Reworking a minibinder against 6-methylsalicylate decarboxylase

The starting design was a 70-residue minibinder that laid a strand and a helix against 6-methylsalicylate decarboxylase from Chaetothyriales. All structures and outcomes here were computed, with nothing measured in a lab.

Target sequence: MPPGLNYGPFVQEFPFDTCRAITSIINSGLLLRTPNVRFLFSHNGGAFPYLADRIGCQHMDNVIVKANDGKTLRELLSTKNVYFDTSISSPMQYPVIKDLGMPVEHLLYATDYPYTMRFDDTTYLEGYNAPKNSGLFSNDDMEKILRLNSLSLFPRLAKLYAAHFS

Starting binder: GRFVFVDSDDDDYDLFRYAFDDARDAVDFALELLERAGLRDADSDDPVIIFHQHDGRFVIIIIFNRDDDR

Computed backbone of the complex, before any changes:
């Protein structure tokens, strides 16, 4: 793979690595075998949403269906423990994510600060602004994305975070 | 200080961090860990497994939700 660019691997290569990670977890059937495990993927799943229909559609979907008790990829995304954080995201990503059936409850702004990633102030604004500027989320949806979903996943860490940060 | 790595003696933090140069290795680790180590059968909590990138590496963070401060 030619480096070809002035960017490090996090610009292009890592989003596809994240896509491969999601695909591998799904193709293994692990979501069904570990129903109490929540899988959180950074950056809206990287390239995965753009490729999801290709990965799960008619010519590829028998791998997923066989590994997941007959469930399709869209059914898994809508009902199982796949979560995305919204860091470094674009408003254009959210129509695809919504169309795939991802619940709003599965989208987290990087307010999980000590656990999901290291961000500066600019990165936090991008993760906030992109879902807001997509126009797809009500005020109630945005409260879930910005705060409530993280508290649901990380009740102890949210408590520790509140106690230890100014 | 906005990100906390927890491999310390501090019992308030149930967080384990693993870094990989290759995402394939990270996924294989997660699959092996969940299949063999019995995380899915743990009594304690609903763990969260985070797939993230940090400092040029693919990072897996495993977080357990504990009920007490031990």
């Amino acid at each position: 793979m030619p480096p070809g660019l002035n960017y490090g691997p996090f610009v292009q290569e890592f989003p596809f690595d994240t896509c491969r990670a999601i695909t591998s977890i799904i193709n293994s059937g692990l979501l069904l075998r570990t129903p109490n495990v929540r899988f959180l993927f950074s950056h809206n799943g990287g390239a995965f949403p753009y490729l999801a229909d290709r990965i799960g559609c008619q010519h590829m979907d028998n791998v997923i269906v066989k590994a997941n008790d007959g469930k399709t990829l869209r059914e898994l995304l809508s009902t199982k423990n796949v979560y995305f954080d919204t860091s470094i995201s674009s408003p254009m990503q959210y129509p695809v994510i919504k169309d795939l059936g991802m619940p709003v409850e599965h989208l987290l702004y990087a307010t999980d600060y000590p656990y999901t990633m290291r961000f500066d102030d600019t990165t936090y604004l991008e993760g906030y602004n992109a879902p807001k500027n997509s126009g797809l989320f009500s005020n109630d949806d945005m409260e879930k994305i910005l705060r409530l979903n993280s508290l649901s996943l990380f009740p102890r860490l949210a408590k520790l975070y509140a106690a230890h940060f100014s | 200080g906005r990100f906390v790595f927890v491999d310390s003696d501090d019992d308030d933090y149930d967080l384990f961090r693993y870094a990989f140069d290759d995402a394939r290795d990270a996924v294989d680790f997660a699959l092996e860990l969940l299949e063999r180590a019995g995380l899915r059968d743990a009594d304690s909590d609903d763990p969260v497994i985070i797939f993230h990138q940090h400092d040029g590496r693919f990072v897996i963070i495993i977080i357990f939700n504990r009920d007490d401060d031990r």

The binder's second strand paired backbone to backbone with target R38, L40 and S42, setting binder F51 against target I25, F39 and F41. Along the binder's helix, V27, L31 and L34 covered neighboring hydrophobic surface, while E35 formed a salt bridge with target R33. Each design was made from the running best, initially this one, and its swaps were kept only if the prediction improved.

The binder bearing D46A and R57L was predicted to engage the target about as tightly as the starting design. A46 gained a backbone hydrogen bond to target R38, while L57, like the arginine, only grazed target F14. Neither swap was kept.

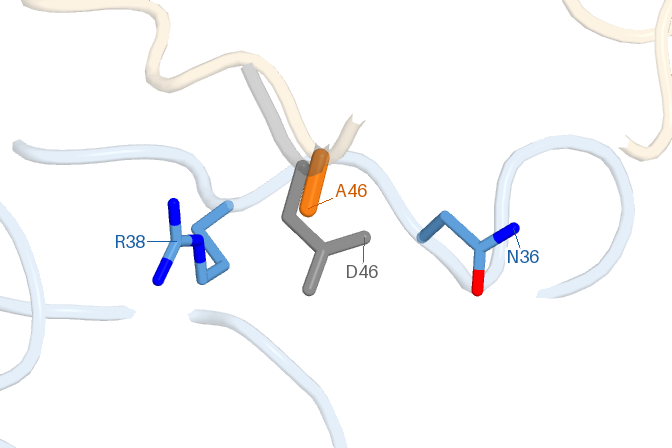
D46A near target N36 and R38, with the old side chain gray, the new one orange and target residues blue. These views use one predicted model apiece and draw its polar contacts as dashes; only those that persist from model to model count as bonds in the text.

Put simply, I50A and Q53H made the binder stick more tightly in the prediction. Binder Q53 had hydrogen-bonded to target T18 and the backbone of target F14. Histidine stayed against F14 but bonded to target D17, whose carboxylate may suit its ring NH. The smaller A50 still touched target L40. Both swaps were carried forward.

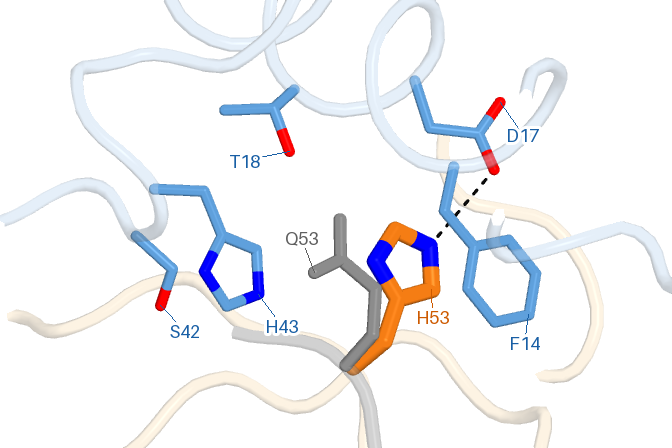
Q53H beside target F14, D17 and T18.

For the variant with L31I and P47A, predicted affinity was higher than the running best's. I31 reached target I25 as well as L30. Alanine supplied the backbone NH that proline lacks, and the strand pairing extended to target N36, which also bonded with the backbones of binder A42 and S44. Either swap could have helped, and both were kept.

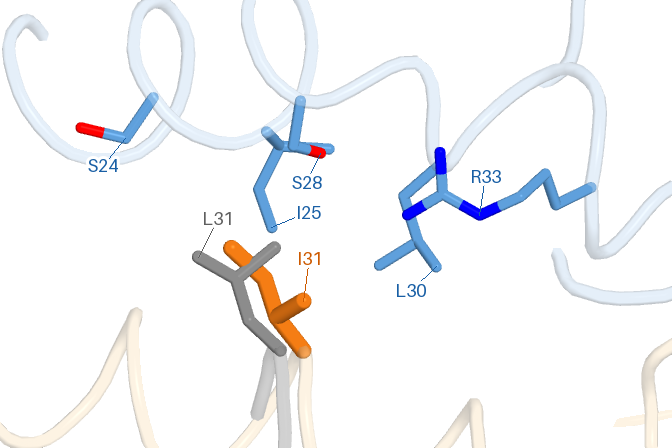
L31I among target I25, S28 and L30.

The binder bearing D10T and H54P was predicted to engage far less tightly than the running best. Position 10 had no lasting contact either way, and P54 gained one with target M117. Proline may have strained the binder's pairing strand, and binder I31 lost target I25, but the contacts did not clearly explain so large a drop.

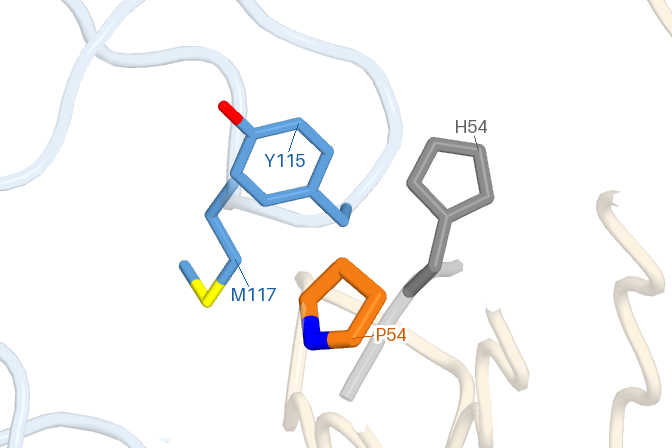
H54P with target Y115 and M117.

R2V, V4T and N65Q left the modelled binder sticking much as before. Positions 2 and 4 stayed off the interface, and Q65 only brushed target P155, where asparagine had rested. The running best stood.

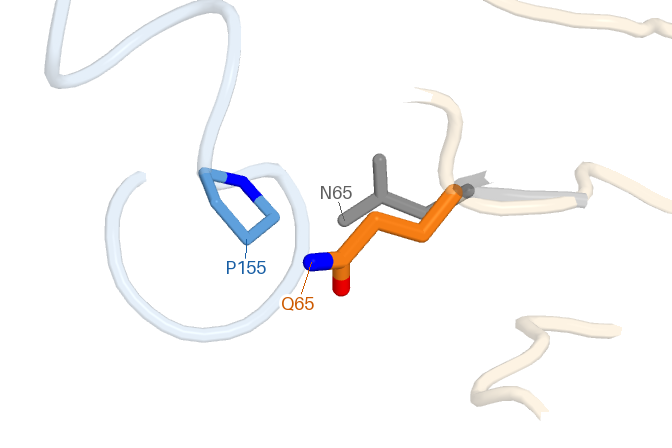
N65Q next to target P155.

With L15I, A23S and D46P, computed affinity was similar to the running best's. The new serine hydrogen-bonded to target D17, I15 met target P114, and P46 met target V37. However, the binder shifted and its I31 left target I25 and L30, so gains and losses may have cancelled. The swaps were dropped.

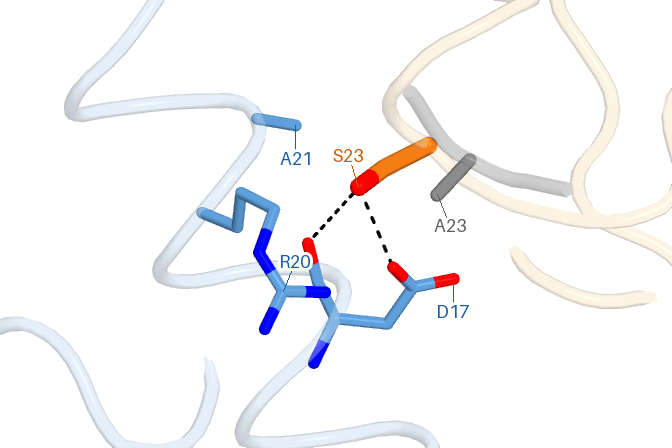
A23S beside target D17, R20 and A21.

The binder bearing E35Q and F51L was expected to hold the target far less tightly than the running best. Neutral Q35 gave up the salt bridge to target R33. L51 preserved the strand pairing and contact with target F41, but no longer reached target I25 and F39 as the aromatic ring had. Either loss could have been costly.

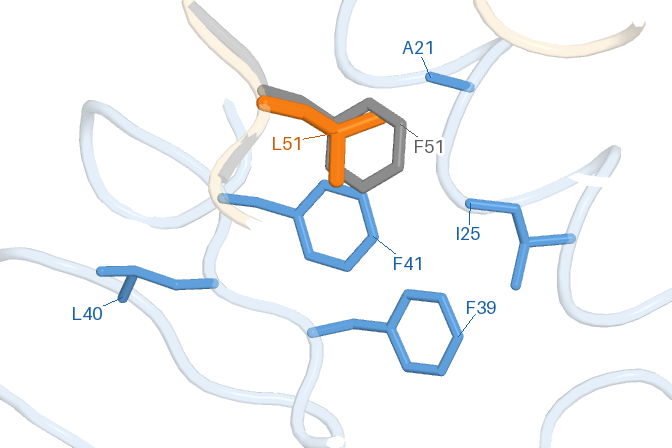
F51L among target I25, F39 and F41.

Put simply, D43H, H53Q and D67W weakened predicted binding. H43 gained a backbone hydrogen bond to target N36, and W67 lost a glancing contact with target K159. Back as glutamine, binder position 53 traded its bond to target D17 for its original ones, which hinted that histidine suited the site better.

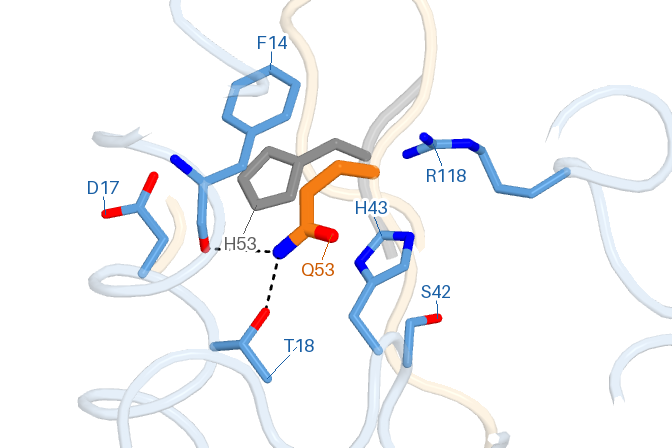
H53Q beside target F14, D17 and T18.

For I31N, D46Q and F51L, predicted affinity was far lower than the running best's. The binder could not be placed reliably, so its new contacts were unknown. Its I31 and F51 had both covered target I25, and making one polar while shrinking the other plausibly undermined that hydrophobic patch.

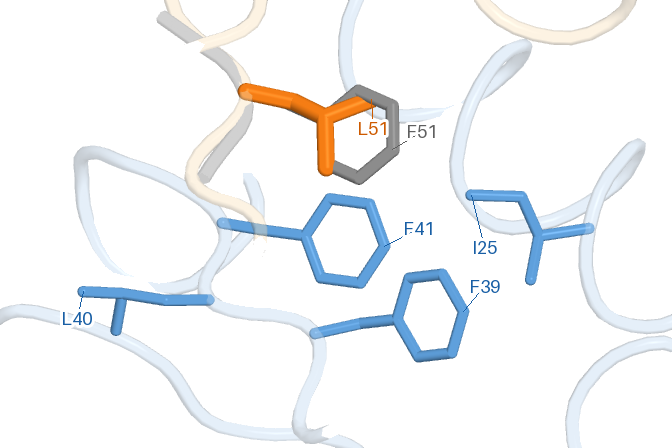
F51L with target I25, F39, L40 and F41.

The binder bearing S44R and A50V was predicted to engage less tightly than the running best. V50 kept target L40 and added target Y113. But R44 lost the backbone hydrogen bond to target N36, as did binder D41 and A42, making the released loop a likely cause.

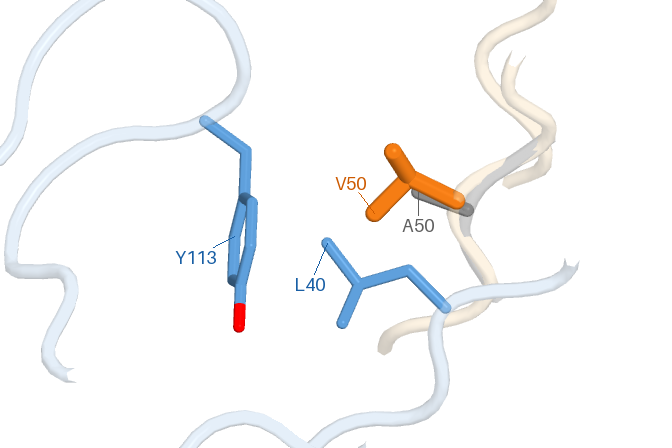
A50V near target L40 and Y113.

V27L, L34N and D43E made the binder stick far less tightly in the prediction, with no dependable placement to inspect. Binder V27 had faced target A21, and binder L34 had nestled against target L30, V37 and F39. Crowding at position 27 or a polar amide at 34 could each have spoiled the helix's fit.

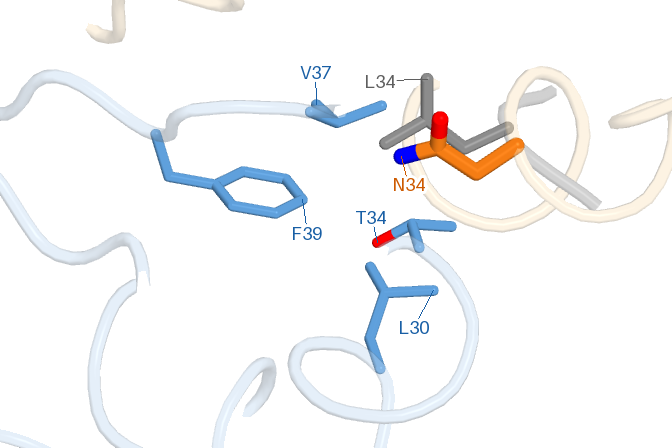
L34N with target L30, V37 and F39.

The variant with R2V, L39Y and S44I had lower computed affinity than the running best. Y39 lost leucine's contact with target V37, I44 lost the bond to target N36, and position 2 remained uninvolved. The binder also shifted, taking its I31 off target I25 and L30. Disturbing the loop may thus have unsettled the helix.

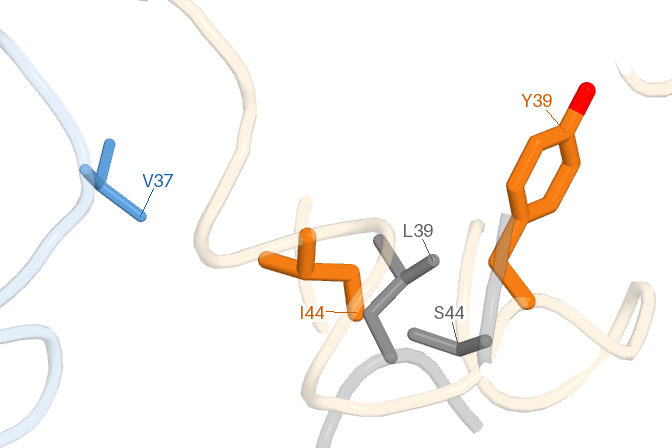
L39Y and S44I near target V37, with the old binder laid onto the new pose.

The binder bearing A23S, A42P and A50I was predicted to engage more tightly than the running best. S23 hydrogen-bonded to both the side chain and backbone of target D17, which alanine had merely touched. P42 leaned on target N36 in place of a hydrogen bond, and the restored I50 spanned target L40 and F154. The pose shifted, but binder I31 retained target L30, perhaps one reason this design fared better than the earlier one with serine. All three swaps were kept.

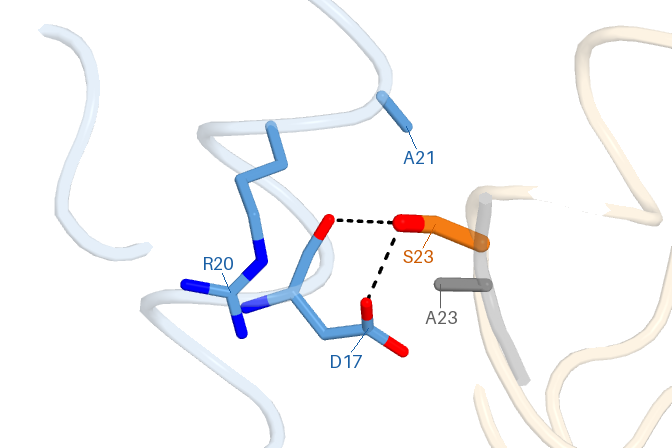
A23S with target D17, R20 and A21.

Put simply, R24D, R40T and I49V tightened predicted binding. Binder R24 had lacked a steady partner, whereas D24 formed a salt bridge with target R20. T40 settled against target R33, and V49 kept isoleucine's strand pairing and contact with target F39. Removing positive charges near target arginines was a plausible benefit. This became the running best.

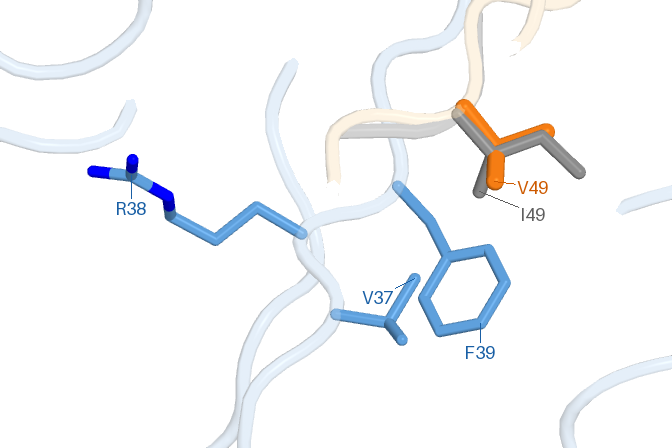
I49V alongside target V37, R38 and F39.

For L15I and D46P, predicted affinity was similar to the running best's. I15 gained target Y115 and P46 only skimmed target N36, while binder S44 lost a hydrogen bond to N36 and binder I50 left target F154. Neither swap was kept.

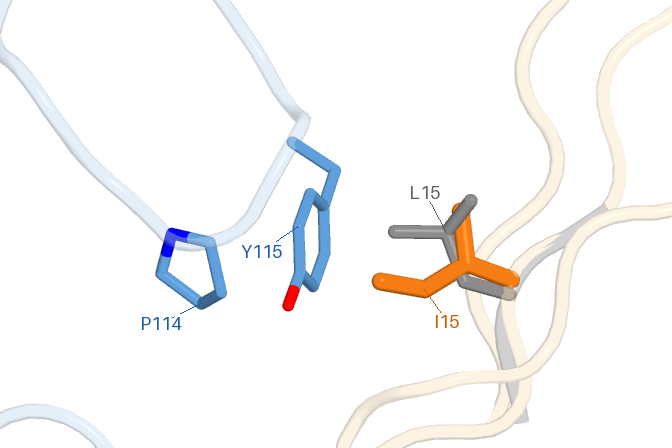
L15I near target P114 and Y115.

The binder bearing D22N and N65E was expected to engage about as tightly as the running best, which stayed in place. Position 22 remained at the fringe of target D17. E65 exchanged asparagine's firmer contact with target P155 for light ones along target L153 to R156.

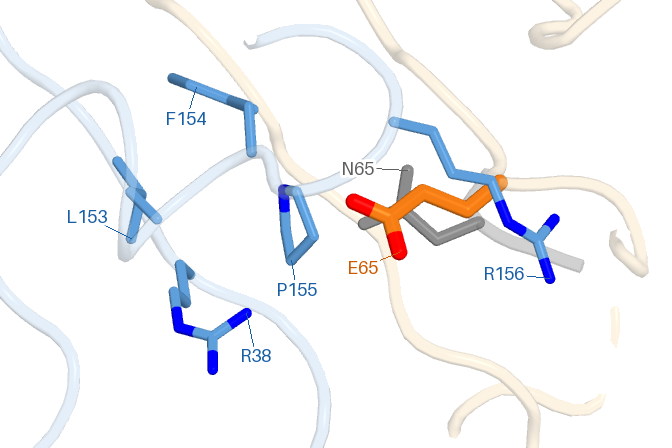
N65E beside target L153, F154, P155 and R156.

D22N and F64E made the modelled binder stick less tightly. N22 still only grazed target D17, and position 64 had no lasting target contact in either form. Yet the pose moved, separating binder I31 from target L30 and binder H52 from target Y115. Since D22N had just been tolerated, F64 may have been supporting the binder's own fold.

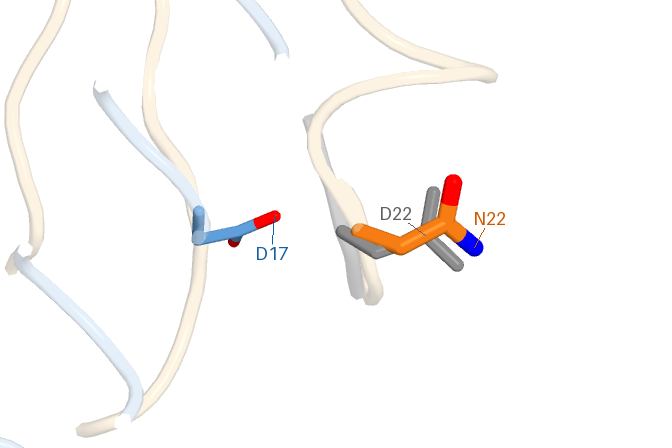
D22N next to target D17.

The best design overall carried A23S, R24D, L31I, R40T, A42P, P47A, I49V and Q53H, and its predicted binding was far better than the start's, with a confidently modelled interface.

Final binder: GRFVFVDSDDDDYDLFRYAFDDSDDAVDFAIELLERAGLTDPDSDDAVVIFHHHDGRFVIIIIFNRDDDR

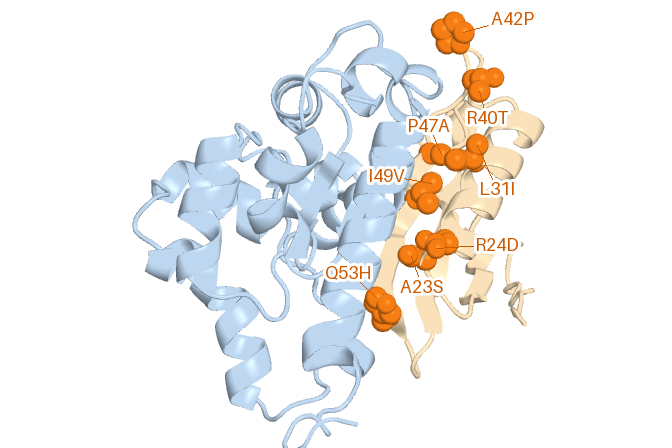
The final complex, with the target pale blue, the binder pale orange and side chains that differ from the start as orange spheres.

Against this target, the predictions favored a binder strand paired along target N36 to S42, with a free backbone NH at 47, a branched hydrophobic residue at 49, phenylalanine at 51 and histidine at 53 facing target D17. Position 50 showed no simple size preference. On the binder's helix, they favored hydrophobic side chains at 27, 31 and 34, flanked by polar partners: S23 for target D17, and acidic D24 and E35 for target R20 and R33. In the binder's loop, they favored L39 against target V37 and a small S44 bonded to target N36.

Because swaps always came in groups, these individual preferences remained inferences. The predictions argued against polar residues in the helix's hydrophobic face, shrinking binder F51, neutralizing binder E35, bulkier residues at binder positions 39 and 44, proline at 54, and a charge at 64.